The target is a phage protein with this sequence: MGVLFKKDTITIYNKYYSTKDDIDKYQRTVIKGVNWQGKKHATVSDKGLLLADSTLIFIDKLDNYISPKKFAKLSDPERPNYFTFTQGDKIVKGEVYFEITGVKPYRVADLEQNFDDVIDVKSVSIMDTHMEVEGV

The starting nanobody, numbered sequentially along its chain, is: EVQLVESGGGLVQAGGSLRLSCAASGFTVSGSIATWYRQAPGKEREWVAAIDPGNFLMYADSVKGRFTISRDNSKNTVYLQMNSLKPEDTAVYYCNVLKFPGSADYDEYWGQGTQVTVSS

The predicted pose of the binder on its target:
């Protein structure tokens, strides 16, 4: 039994270290058939009421998902076959073709400026039949 | 053999218009990111306009509302329509294309550039 109501699409950007070019890079993967649930919540703090958005994404277990540790060890030829969810990776709602190259206008900040539903991965829970990704 | 050839530059009066072309061969522009850059004498090269494979458009603040980037897949060509030209737009304009062959790594290609001169 997989994810119910899986009409959404997301685009995940996995940060990795390129040994070839000796820099951090991002790999873009489009994942169809997910459930995106955004919600607002309020948190009381010493400075008063804080309003924050959070997102929960429900995703079927996929053969091309691997753990963050395994993803970090992939060779350059292997890496395009897989994706992961690591704290600090970016997710955008929808099928997005924007690539992050690190050079203006293709920086992470440019992604965040030009797309409304960009979140950072906070955590991933692996369940028996699916994955649950939380981001903010 | 990947080639990018810019054309359409020239001398134009302030307030005038030019259309630059960037004709690609050896790959399709529909699967690539195209960016126009410009460089004035003594200045660093700066980005001007960009289009991604999904036709998402971006413009530098200095050209918004005056310049339009577009793509014609049937001619494998990217265009920069430049209207309301100002002397500050005088520069060599370069076409840049990034091709992603199935990984986050990309091949980067540049044209030779085309001169745009805007007289007052």

All structures and effects described here are computed predictions for the binding interface, not measurements.

## Candidate 1: G102R

G102, in the binder's CDR3 loop, only grazes target P80. With arginine in its place, predicted affinity is about the same, and the starting design is kept. The longer side chain also just brushes P80, while a hydrogen bond from binder T35 to target Y106 is lost. Arginine seems to add little in this setting.

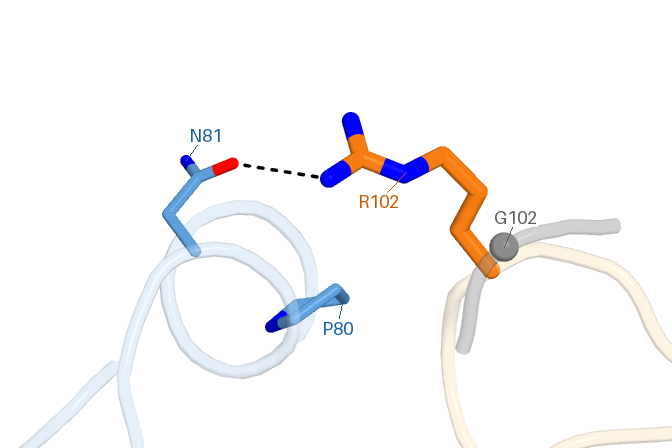
G102R beside target P80 and N81, with the old side chain in gray, the new one in orange and target residues in blue. Here and below, any dashes link polar atoms that lie close in one sampled model; the text follows the consensus of the predictions, so the two can differ.

## Candidate 2: D52E and F100L

Binder D52 in CDR2 rests against target Y97, and binder F100 in CDR3 against target E99. Lengthening the acid and replacing the ring with leucine is predicted to make binding far worse, so neither mutation is kept. No reliable placement on the target emerges, leaving no contacts to interpret and no way to divide the blame.

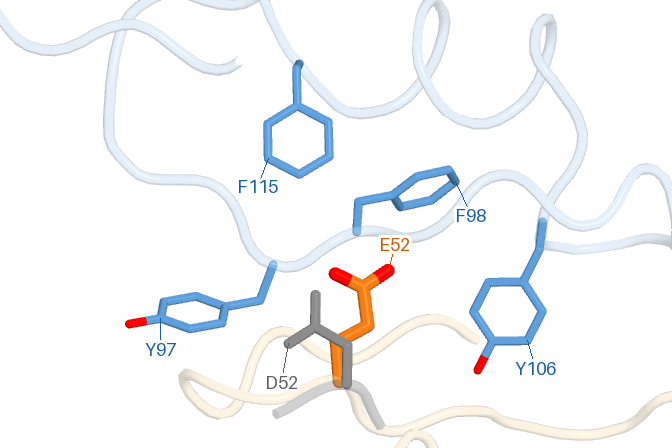
D52E laid onto the earlier design's pose, with target Y97, F98, Y106 and F115.

## Candidate 3: T35V and A104I

In CDR1, binder T35 hydrogen-bonds to target Y106, while A104 in CDR3 lies against target Y16 and Q27. Changing them to valine and isoleucine ranks far worse, and the starting design stays. The bound arrangement becomes uncertain. Losing the hydroxyl or crowding a small site with a branched side chain could each contribute.

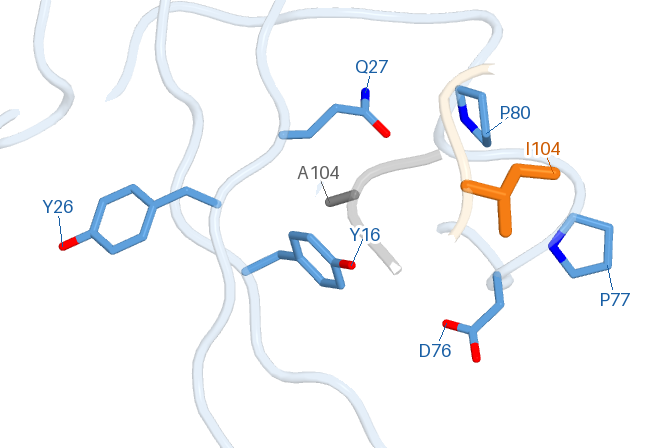
A104I overlaid on the earlier design's pose, near target Y16, Q27, P77 and P80.

## Candidate 4: F56L and G102R

Binder F56 in CDR2 contacts target N114 and F115, and G102 skims target P80. With leucine and arginine at these positions, the candidate is predicted to bind better and becomes the best design so far.

L56 keeps both neighbors and adds target F98. R102 now settles against P80, and binder S103 leaves P80 and hydrogen-bonds to the backbone of target R28. Binder D52 loses its packing with Y97. Since G102R alone was neutral, leucine probably makes the difference, perhaps by fitting between the target's rings more easily, though it may need the arginine too.

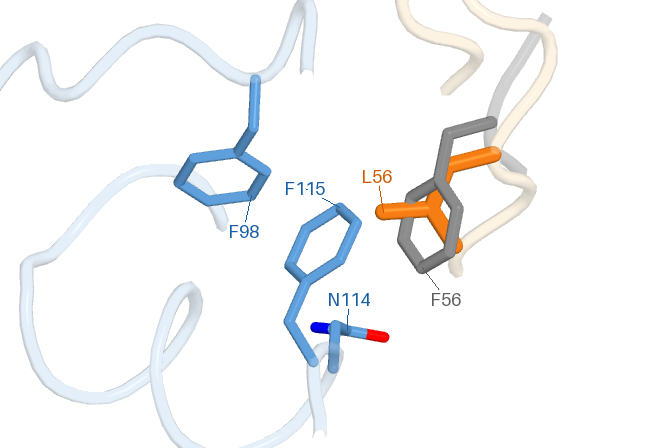
F56L with target F98, N114 and F115.

## Candidate 5: I33Q

Binder I33 in CDR1 sits against target E99 and Y106. Glutamine here is expected to hurt greatly and is not carried forward. The complex cannot be modelled with confidence, but a flexible polar amide is plausibly a poor substitute for a compact hydrocarbon beside the tyrosine ring.

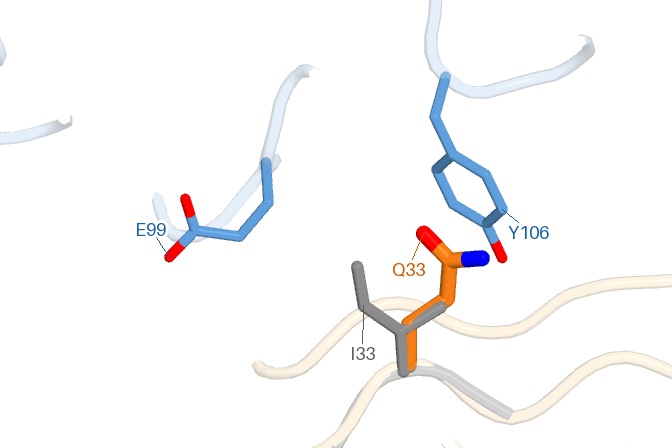
I33Q placed on the earlier design's pose, with target E99 and Y106.

## Candidate 6: L56G

This mutation removes the binder side chain that meets target F98, N114 and F115. Predicted affinity falls sharply, so leucine stays. There is no dependable pose to inspect. Glycine probably leaves the aromatic patch uncovered and may also loosen CDR2.

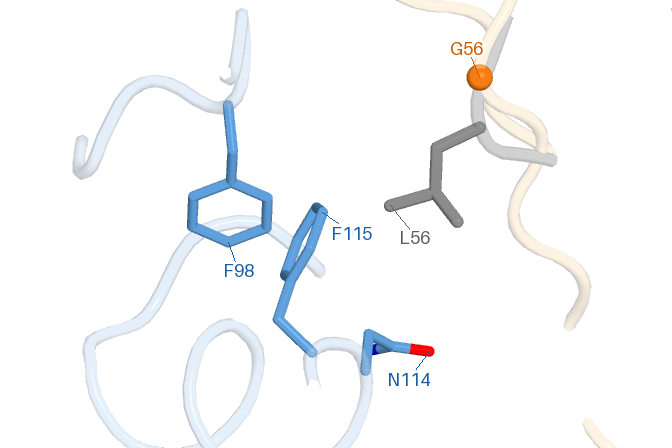
L56G with target F98, N114 and F115.

## Candidate 7: T35V and S103Q

In the best design so far, binder T35 is only in marginal contact with target Y106. Binder S103 lies against target Q27 and hydrogen-bonds to the R28 backbone. Substituting valine and glutamine is computed to be unfavorable, and both are dropped.

Q103 retains serine's interactions and adds packing with target R28 and P80, while V35 remains at the edge of Y106. These contacts do not explain the decline, and they show that touching more of the target need not help.

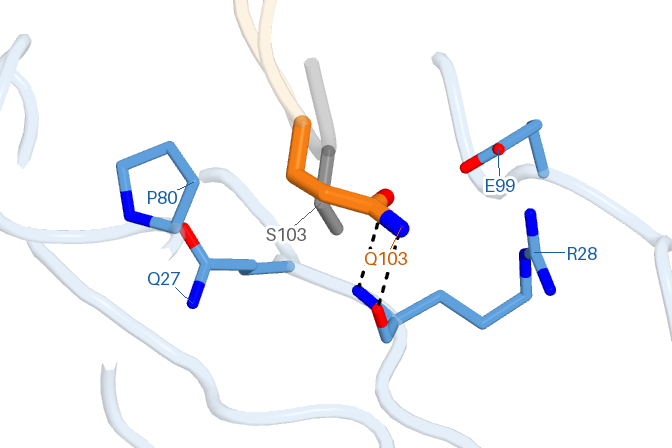
S103Q among target Q27, R28, P80 and E99.

## Candidate 8: A34M

Binder A34 in CDR1 scarcely reaches target Y106. Predicted affinity rises with methionine, and the mutation is carried forward. M34 itself makes no closer contact, but binder L98 in CDR3 now packs against that tyrosine. The benefit may be indirect, with the larger side chain adjusting how its neighbors sit within the nanobody.

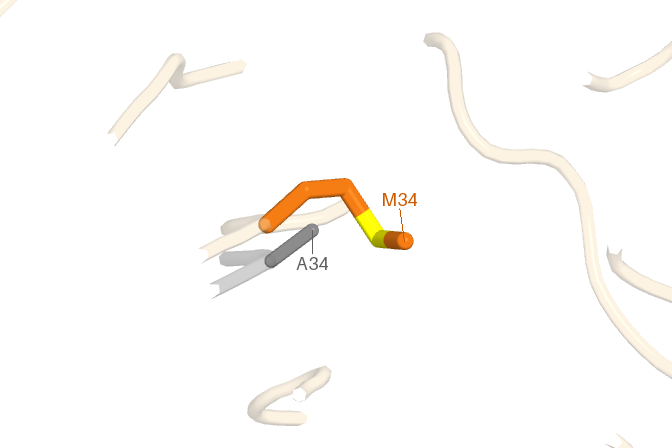
A34M, with no target residue close enough to be drawn.

## Candidate 9: A104P

Binder A104 now rests on target Y16 and K25. Proline at this position ranks better, giving a new best design so far.

P104 keeps those contacts and adds target Q27, while neighboring binder S103 gains packing with target R28 and a hydrogen bond to E99. Binder D105 loses its salt bridge to target K25, but also escapes the like charges of target D21 and D76. Because proline restricts the backbone, it may hold CDR3 in a shape that suits this surface.

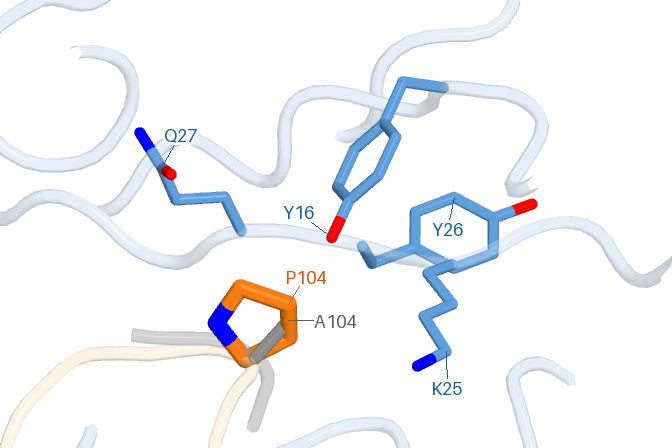
A104P against target Y16, K25, Y26 and Q27.

## Candidate 10: F100R and R102F

These mutations exchange two CDR3 side chains: F100, which leans on target E99, and R102, which leans on target P80. The candidate is predicted to bind far worse and is set aside.

R100 forms a salt bridge with E99 and a hydrogen bond to the backbone of target Y26. However, F102 hardly meets P80, binder S103 loses its hold on target R28, and L56 parts from target F98. The new polar contacts apparently cannot offset these losses, though neither mutation can be blamed alone.

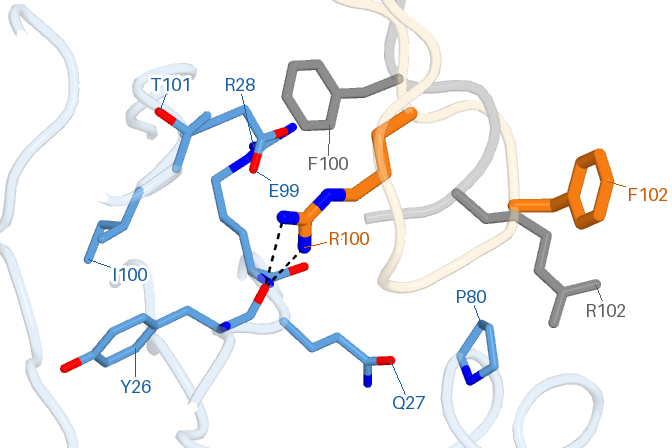
F100R and R102F near target Y26, R28, P80 and E99.

## Candidate 11: M34A and N55D

Binder M34, which only brushes target Y106, returns to alanine, and N55 in CDR2, which has no consistent target contact, becomes aspartate. The ranking is essentially unchanged, so the best design so far keeps M34 and N55.

Neither new residue engages the target more closely. Target Y106 loses binder L98 but gains binder A50, which may compensate. Methionine therefore looks dispensable, at least alongside D55.

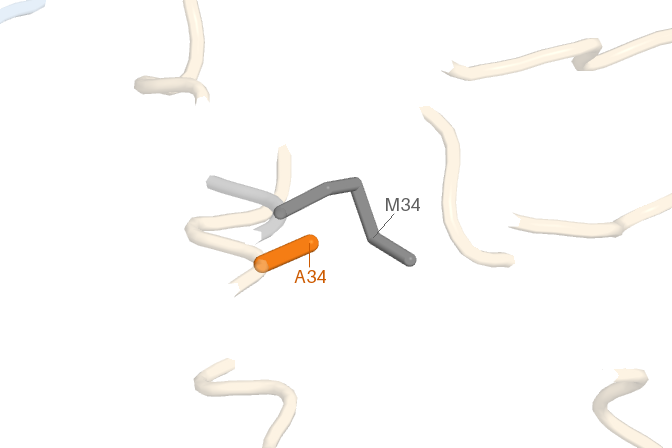
M34A, with no target residue near enough to show.

## Candidate 12: R102D

Binder R102 packs against target P80, and aspartate both shortens the side chain and reverses its charge. The change is computed to be strongly unfavorable, and arginine stays.

D102 finds no stable partner, the binder shifts, and the contacts from binder S103 to target R28 and from L56 to target F98 disappear. Lost reach is one likely cause, and repulsion from nearby target D76 and E78 may add to it.

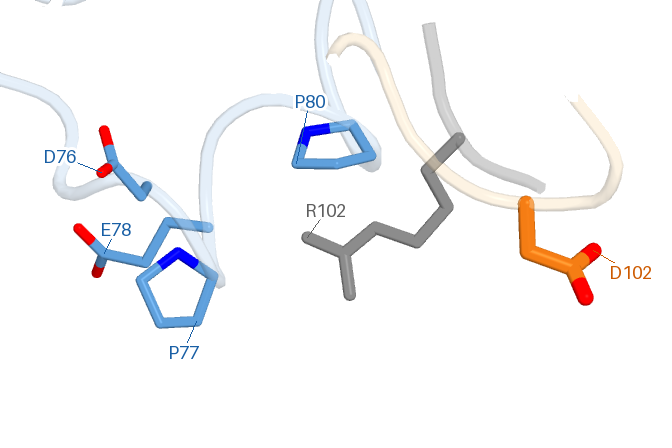
R102D near target D76, P77, E78 and P80.

## Candidate 13: R102N and P104A

Asparagine replaces binder R102 at target P80, and alanine replaces binder P104 at target Y16, K25 and Q27. Together they are expected to hurt badly, and neither is retained.

N102 still meets P80, but A104 lacks the K25 contact, and binder S103 loses its interactions with target R28 and E99. The two flanking residues may help position the serine, although their separate effects are unresolved here.

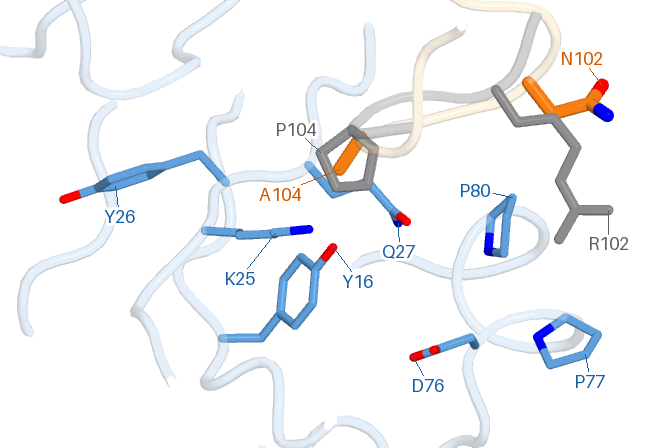
P104A and R102N with target Y16, K25, Q27 and P80.

## Candidate 14: T35Y

Binder T35 hydrogen-bonds to target Y106 in the best design so far. With tyrosine here, predicted affinity falls, so threonine remains.

Y35 packs against target P105 and Y106 without making that bond, and binder A50 replaces L98 against Y106. A small hydroxyl-bearing residue seems to suit the site better than a large ring. Both T35V candidates are consistent with this, though each carries a second mutation.

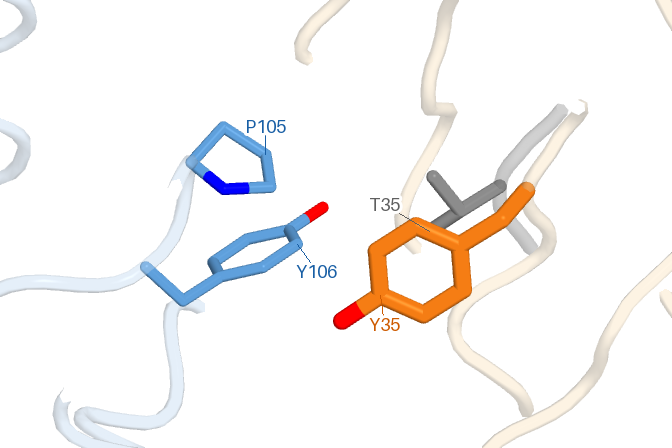
T35Y beside target P105 and Y106.

## Candidate 15: D52Y

Binder D52 now makes only glancing contact with target Y97 and F98. The tyrosine candidate ranks far worse and is discarded.

Y52 packs against F98 and hydrogen-bonds to the backbone of target P105, and other binder residues gain contacts too. Yet binder I33 loses target E99, T35 loses its bond to target Y106, and L56 loses F98. The bulky ring probably makes room for itself at the expense of more useful interactions.

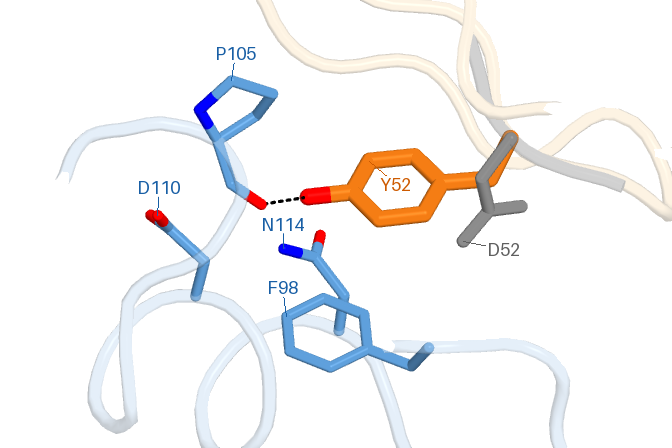
D52Y with target F98, P105, D110 and N114, with the old binder laid onto the new pose.

## Candidate 16: F100H

Binder F100 lies against target E99, and histidine offers a smaller, more polar ring. Binding is predicted to be much worse, so phenylalanine is kept.

H100 hydrogen-bonds to target R28 instead, while the binder's own Y106 engages target E99 and the I100 backbone. Binder L56 loses target F98, and P104 loses target K25. As in the candidate containing F100R, a new polar bond seems a poor trade for phenylalanine's packing.

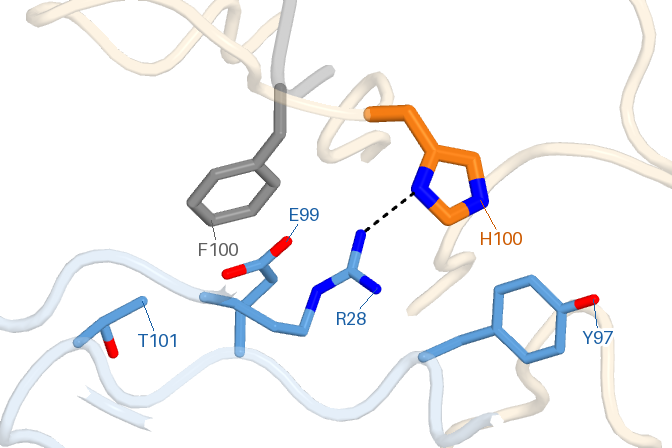
F100H among target R28, Y97, E99 and T101.

## Candidate 17: P104G

Binder P104 fits against target Y16, K25 and Q27. Replacing it with glycine is computed to be unfavorable, and proline stays. G104 only skims target Y16, K25, Y26 and E99. Losing the ring likely costs both contact surface and loop stiffness.

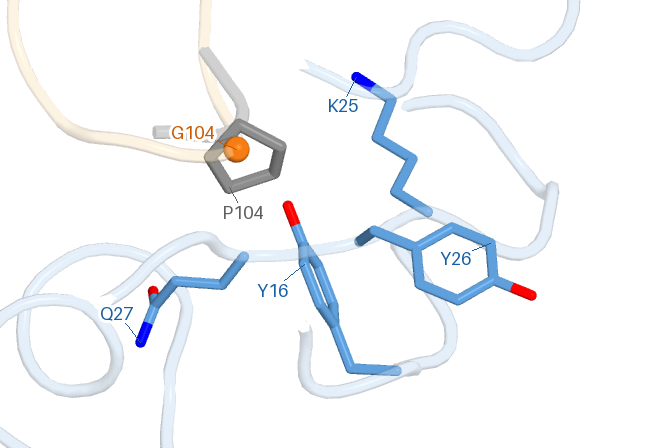
P104G with target Y16, K25, Y26 and Q27.

## The resulting design

The best design overall is candidate 9, which carries A34M, F56L, G102R and A104P. It is predicted to bind far better than the starting nanobody, and its interface is modelled with confidence.

Its sequence is: EVQLVESGGGLVQAGGSLRLSCAASGFTVSGSIMTWYRQAPGKEREWVAAIDPGNLLMYADSVKGRFTISRDNSKNTVYLQMNSLKPEDTAVYYCNVLKFPRSPDYDEYWGQGTQVTVSS

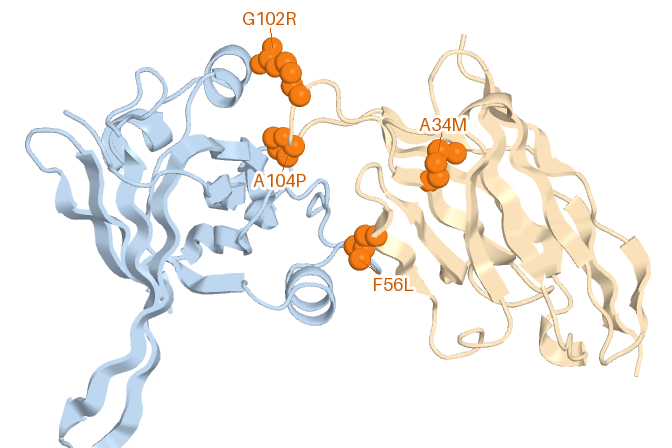
The whole final complex, with the target in pale blue, the binder in pale orange and side chains that differ from the start as orange spheres.

## What this target wants

The predictions favor nonpolar side chains over the target surface around F98, P105, Y106 and F115. Isoleucine suits binder position 33, and leucine suits 56 better than phenylalanine or glycine. Binder W47, P53, M58 and L98 also contact this region, and binder Y106 meets target T101, though none of these is varied. Position 35 appears to prefer a small hydrogen-bonding residue, while any benefit from M34 looks indirect and dependent on context.

In CDR3, the predictions favor phenylalanine at 100 against target E99, arginine at 102 along P80, serine at 103 bonding to E99 and the R28 backbone, and proline at 104 against Y16, K25 and Q27.

They disfavor polar replacements at binder positions 33 and 100, glycine at 56 or 104, aspartate at 102, and large rings at 35 or 52. Above all, they argue against gaining a local contact at the cost of established ones, especially those from binder L56 to target F98 and from binder S103 to target R28.